# Editing a nanobody against a ginger helical protein

The target is a bifunctional inhibitor/plant lipid transfer protein/seed storage helical domain-containing protein from ginger, Zingiber officinale. The binder is a 115-residue nanobody.

Target sequence, possibly one domain of the protein: MTCADVRKIVGTSCVNYVTGKEAHASPTCCAAVHDLQARTPTTAMRRLVCNCLKTEATRIKNIQDQLLAALPGQCAVSLSFRLSVHIDCASIP

Starting nanobody: QVQLVESGGGLVQAGGSLRLSCAASGFTISTHNMYWYRQAPGKEREWVAAISDDGDRTEYADSVKGRFTISRDNAKNTVYLQMNSLKPEDTAVYYCYVYYDGKYWGQGTQVTVSA

Numbering runs sequentially along each chain and follows no antibody scheme. All structures and binding effects here are computed rather than measured, and they may be mistaken.

The site spans two stretches of the target, E22 to H34 and A70 to A76, each part helix and part loop. In the first, target P27 is surrounded by binder N33 from the CDR1 loop and A50, S52 and E59 from CDR2. The second meets Y97, Y99 and K103 of the binder's CDR3. The nanobody's framework also takes part, with Y37, W47 and W105 together covering target A31, H34 and A76.

Each trial edits the best design so far, called the reference, which at first is the starting nanobody.

## Trial 1: N33T and Y99R

Binding is examined for the N33T and Y99R variant, and the prediction is a large loss relative to the reference. Binder N33 hydrogen-bonds to the backbone of target A25 and rests against P27, while binder Y99 lies over target G73 and Q74. Threonine has a shorter reach, and arginine replaces a flat ring with a flexible, charged chain. Either could be responsible, and the variant cannot be placed reliably on the target.

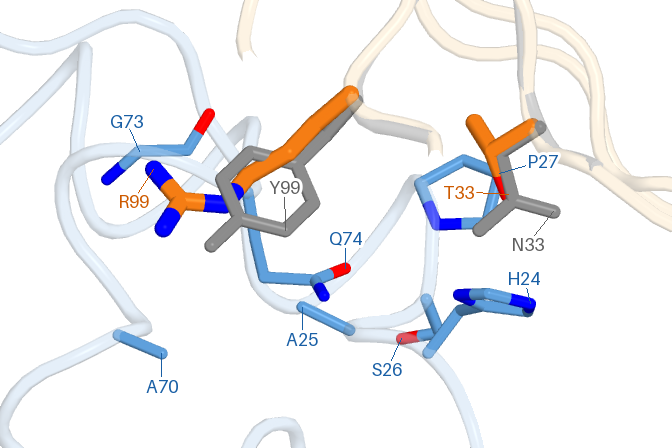
N33T and Y99R on the earlier pose, near target A25, P27, G73 and Q74, with old side chains gray, new ones orange and target residues blue. Only one of the repeated predictions is pictured each time, with dashes for its possible hydrogen bonds; the text goes by what most predictions agree on, which may be fewer bonds.

## Trial 2: S52W

By the model's reckoning, the S52W variant is a much weaker binder than the reference. The binder's small S52 sits against target P27, and with tryptophan no dependable binding arrangement emerges. The likely reason is that a bulky double ring has no room beside the proline.

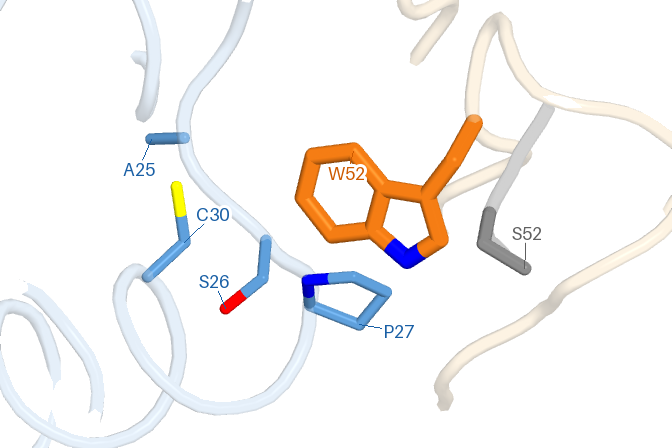
S52W with target A25, S26, P27 and C30.

## Trial 3: T31I

Once T31I is made, the predicted interaction is undermined. Binder T31, in CDR1, only grazes target H24, and the variant's placement is uncertain. Isoleucine removes a hydroxyl and adds nonpolar bulk, but so marginal a contact does not explain the loss.

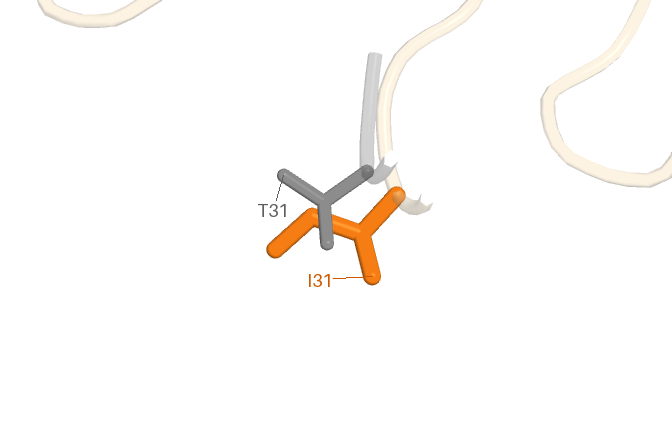
T31I, with no target residue close enough to draw.

## Trial 4: I51V and Y97L

I51V with Y97L, compared with the reference, is predicted to roughly preserve affinity. Binder position 51 brushes target P27 with either side chain. Binder Y97 hydrogen-bonds to the backbone of target G73 and packs against A76, whereas L97 holds no lasting contact. The nanobody also docks differently, which may offset the lost contacts. Neither edit is kept.

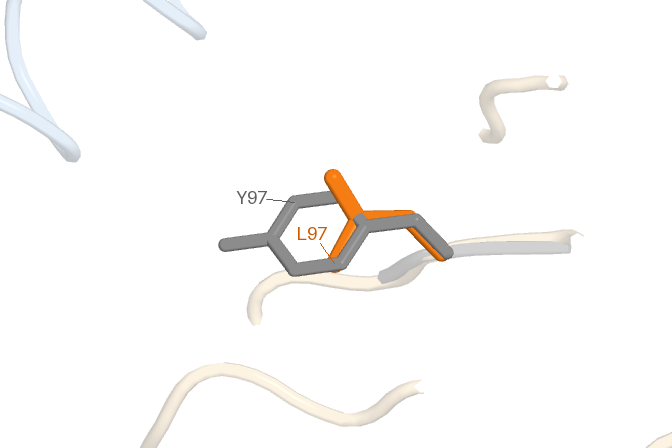
Y97L, with the old binder laid onto the new pose and no target residue near enough to draw.

## Trial 5: N33F and Y35H

The N33F and Y35H variant shows far poorer predicted binding. Phenylalanine cannot reproduce the hydrogen bond from binder N33 to target A25, and histidine offers a smaller, more polar ring where binder Y35 meets target C30. No reliable pose results, and the two effects cannot be separated.

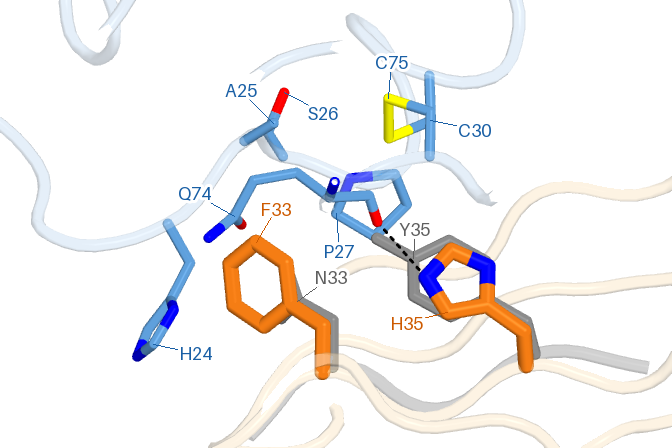
N33F and Y35H near target A25, P27, C30 and Q74.

## Trial 6: Y35F

On this prediction, Y35F would make binding stronger. This CDR1 ring packs against target C30 both before and after, and only its hydroxyl is removed. A partly buried hydroxyl must give up favorable interactions with water, so a purely nonpolar ring may suit this spot better. Y35F enters the reference.

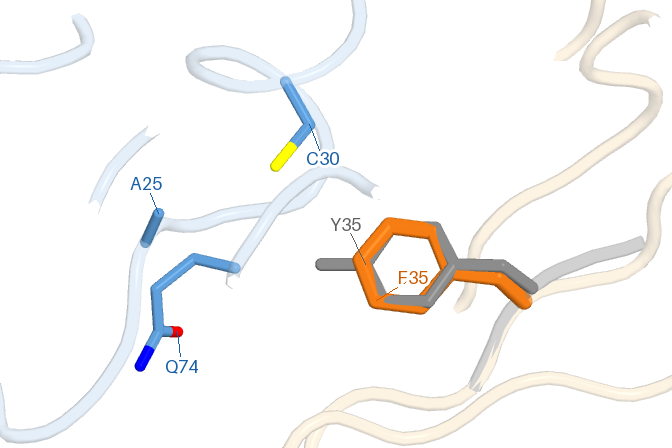
Y35F with target A25, C30 and Q74.

## Trial 7: A50G and Y97L

For the A50G and Y97L variant, the computed result is a large loss of binding. Glycine removes the methyl group that binder A50 sets against target P27, and leucine lacks the hydroxyl that Y97 offers target G73. The pose becomes uncertain. Y97L is tolerated in trial 4, which casts suspicion on A50G, but that trial has a different pose and background.

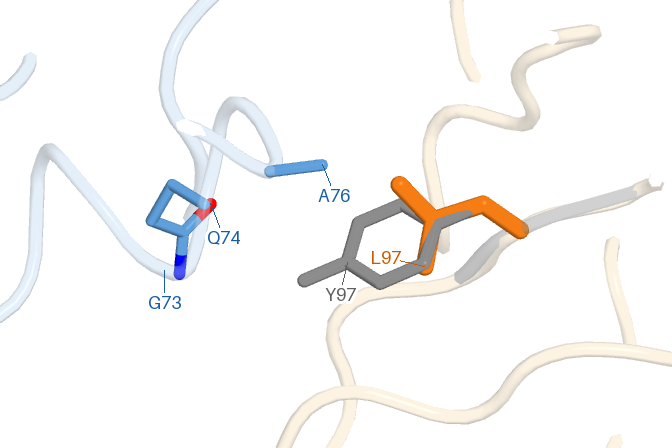
Y97L on the earlier pose, with target G73, Q74 and A76.

## Trial 8: H32Y and K103S

The model rates the H32Y and K103S variant a stronger binder than the reference. In the reference, binder H32 leans on target H24, and Y32 keeps that contact with a larger ring. Binder K103 packs against target G73, which the shorter S103 scarcely reaches. Better ring packing or removal of the lysine could account for the gain, and both edits are carried forward.

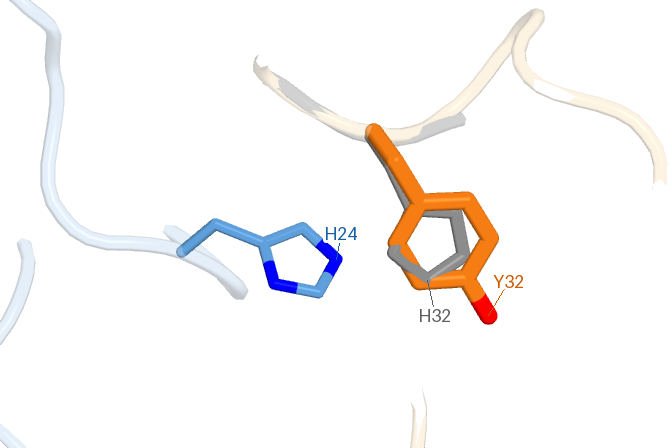
H32Y beside target H24.

## Trial 9: R57V and Y97E

With R57V and Y97E made, the modelled interaction is severely undermined. Binder R57, which initially hydrogen-bonds to target T28, forms a salt bridge with target E22 in the current reference. Valine can do neither. Glutamate at binder position 97 would put a negative charge where a ring meets target G73 and A76. Both changes are plausible liabilities, though the variant has no trustworthy pose to inspect.

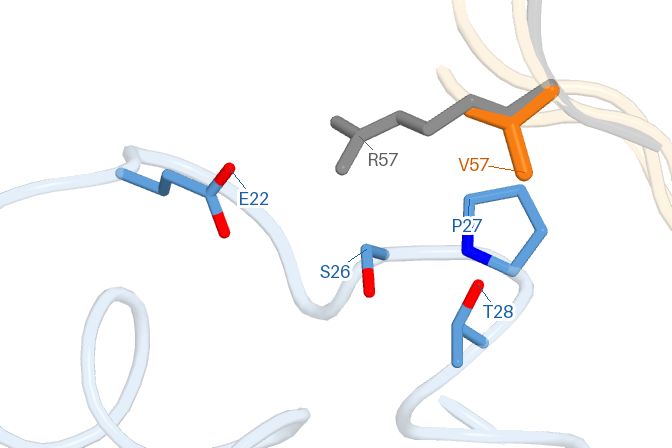
R57V on the earlier pose, with target E22, S26, P27 and T28.

## Trial 10: Y32H and E59D

Y32H with E59D is predicted to reduce affinity sharply. The first edit restores histidine opposite target H24. The second shortens binder E59, which lies along target P27, T28 and A31 and hydrogen-bonds to T28. Aspartate keeps the charge but may lack the reach. The variant's placement is unresolved, and the reversion may share the blame.

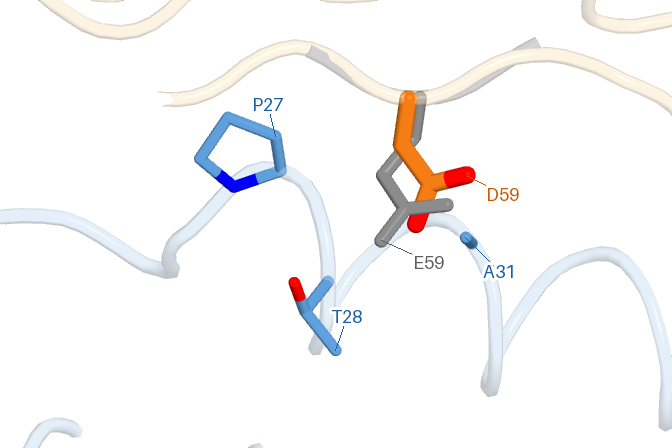
E59D with target P27, T28 and A31.

## Trial 11: I51V and S52M

The I51V and S52M variant shows much poorer computed binding. Binder I51 only skims target P27, while S52 packs against it, and the variant finds no convincing pose. Since I51V is tolerated in trial 4 and a large residue at 52 fares badly in trial 2, crowding by methionine is the likelier cause.

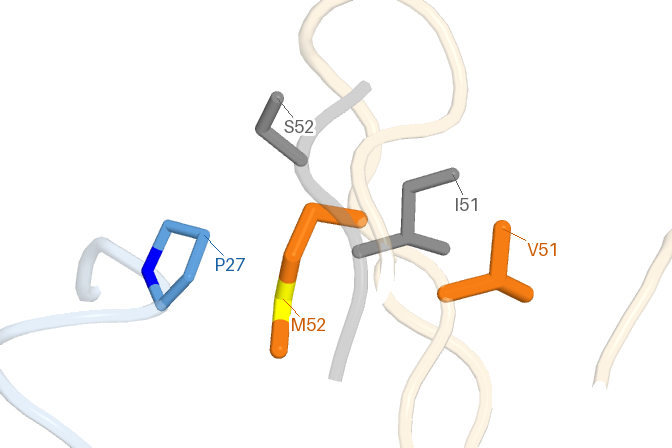
S52M and I51V beside target P27.

## Trial 12: F35Y

On this prediction, F35Y would make binding weaker. The restored tyrosine still packs against target C30 and even adds a hydrogen bond to the backbone of target A25. An extra hydrogen bond need not be a net gain, because it may not repay the cost of taking the hydroxyl out of water. This agrees with trial 6, and F35 stays.

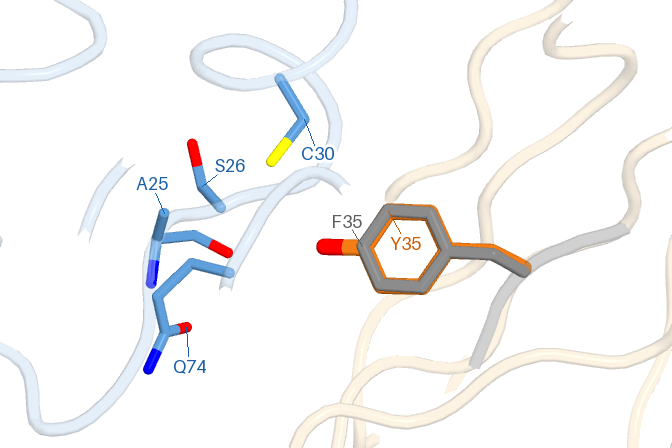
F35Y with target A25, S26, C30 and Q74.

## Trial 13: F35Y and S103D

When F35Y is paired with S103D, the predicted result is a large loss relative to the reference. Binder F35 rests on target C30, and S103 is at the edge of contact with target G73. The loss exceeds that of F35Y alone, so S103D appears to add harm. A negative charge may be unwelcome near the target backbone, but the pose is too uncertain to confirm this.

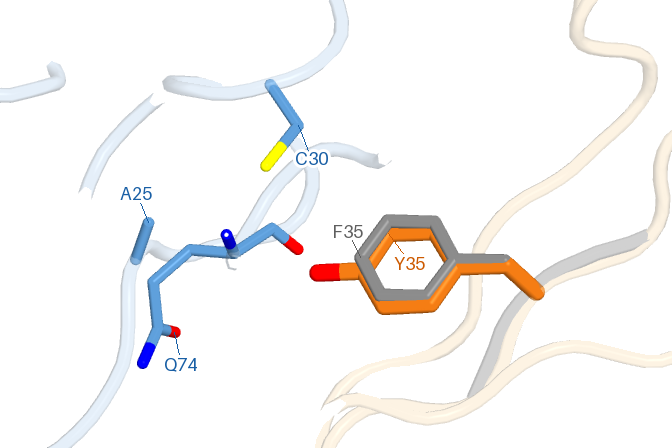
F35Y on the earlier pose, with target A25, C30 and Q74.

## Trial 14: E59M and Y97L

By the model's reckoning, the E59M and Y97L variant binds far more weakly than the reference. These nonpolar replacements remove the groups with which binder E59 and Y97 hydrogen-bond to target T28 and G73, respectively. Loosening the hold on both stretches of the site at once may explain why no clear pose emerges.

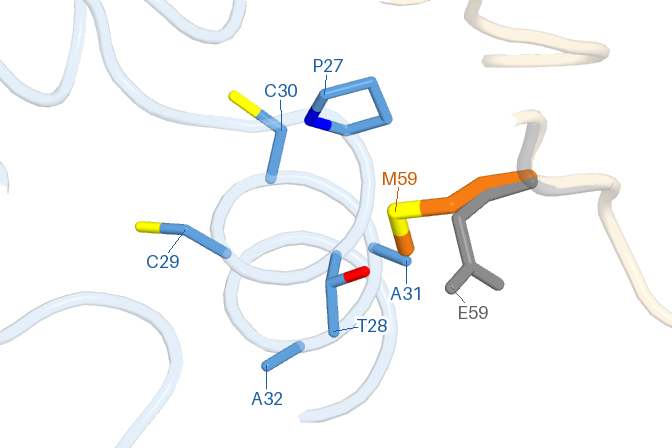
E59M on the earlier pose, near target P27, T28, C30 and A31.

## Trial 15: D56S and Y100K

Once D56S and Y100K are made, the predicted interaction is strengthened. Neither binder position, 56 in CDR2 or 100 in CDR3, touches the target consistently before or after, so contacts do not explain the gain. The pair makes the nanobody more positive and might alter its loop shapes, though any link to the outcome is conjecture. Both edits join the reference.

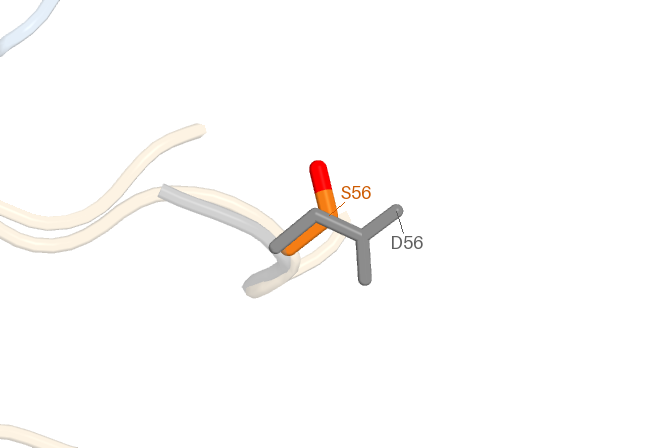
D56S, with no target residue within drawing range.

## Trial 16: I51E

I51E, compared with the reference, is predicted to reduce affinity. Both side chains make only glancing contact with target P27, which leaves the loss unexplained at the interface. This isoleucine usually faces a nanobody's core, where a charge could disturb CDR2 more than the valine of trial 4 does.

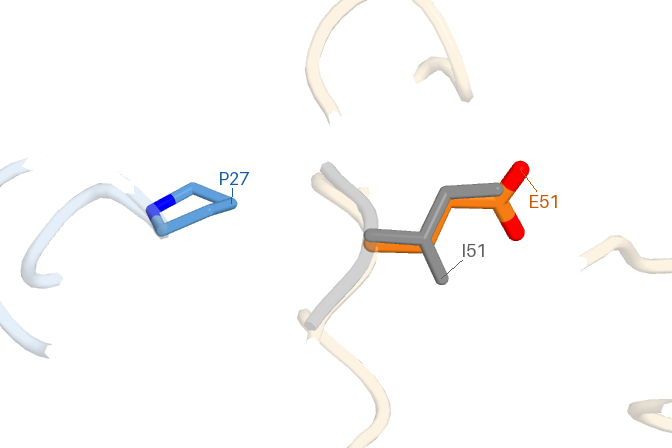
I51E beside target P27.

## Trial 17: N33M and Y99T

The N33M and Y99T variant shows far poorer modelled binding. In the reference, binder N33 no longer packs against target P27 but keeps its hydrogen bond to A25, for which methionine is a poor substitute. Threonine is probably too small to cover target G73 and Q74 as binder Y99 does. The variant cannot be positioned with confidence.

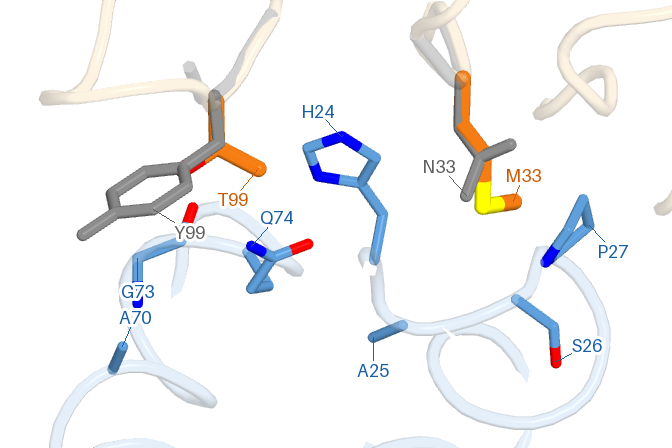
Y99T and N33M on the earlier pose, near target A25, P27, G73 and Q74.

## Trial 18: N33D and Y99N

On this prediction, N33D with Y99N would make binding much weaker. Aspartate resembles binder N33 in shape but is charged and lacks its hydrogen-bond donor, which may matter at target A25. Asparagine at 99 removes the ring lying over target G73 and Q74. Again no reliable pose results. Since Y99 only ever changes together with N33, its own contribution remains unknown.

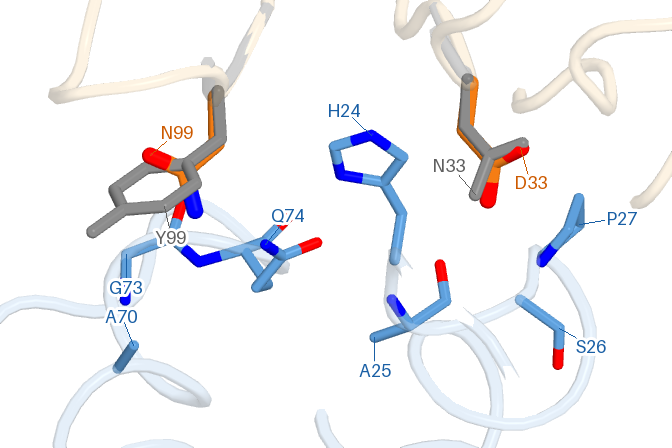
Y99N and N33D on the earlier pose, near target A25, P27, G73 and Q74.

## The resulting design

The best design overall comes from trial 15. It carries H32Y, Y35F, D56S, Y100K and K103S, has a confidently modelled interface, and is predicted to bind far better than the starting nanobody.

Final sequence: QVQLVESGGGLVQAGGSLRLSCAASGFTISTYNMFWYRQAPGKEREWVAAISDDGSRTEYADSVKGRFTISRDNAKNTVYLQMNSLKPEDTAVYYCYVYKDGSYWGQGTQVTVSA

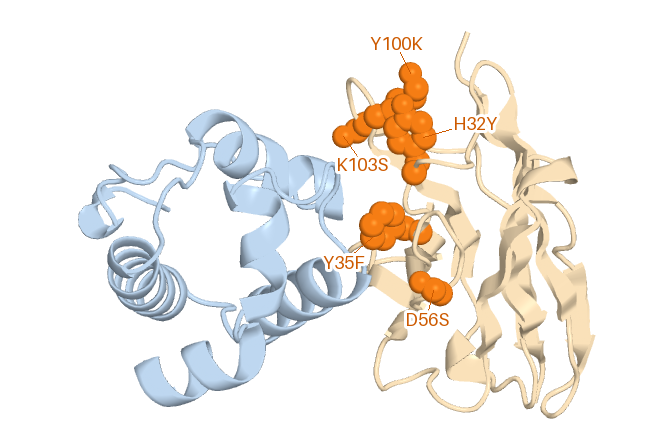
The whole final complex, with the target pale blue, the binder pale orange and side chains that differ from the start as orange spheres.

## What this target wants from a binder

The predictions favor a close fit around target P27, with small side chains at binder positions 50 and 52. Against target C30 they prefer phenylalanine to tyrosine at 35, the best-supported lesson because the edit is tested alone in both directions.

Around this center, the favored design keeps polar groups of suitable reach: binder N33 for the backbone of target A25, R57 for target E22 and E59 for target T28. It also sets aromatic rings against the target, with binder Y32 on H24 and binder Y97 and Y99 along G73 to A76. These preferences rest on paired edits and are less certain, as are those for S56, K100 and S103. Framework Y37, W47 and W105 complete the interface, with Y37 hydrogen-bonding to target H34 and the C75 backbone, but no trial tests them.

The predictions argue against bulk at binder position 52, glutamate at 51, isoleucine at 31, a ring hydroxyl at 35 and probably aspartate at 103. They also discourage replacing two interface hydrogen-bonding side chains at once.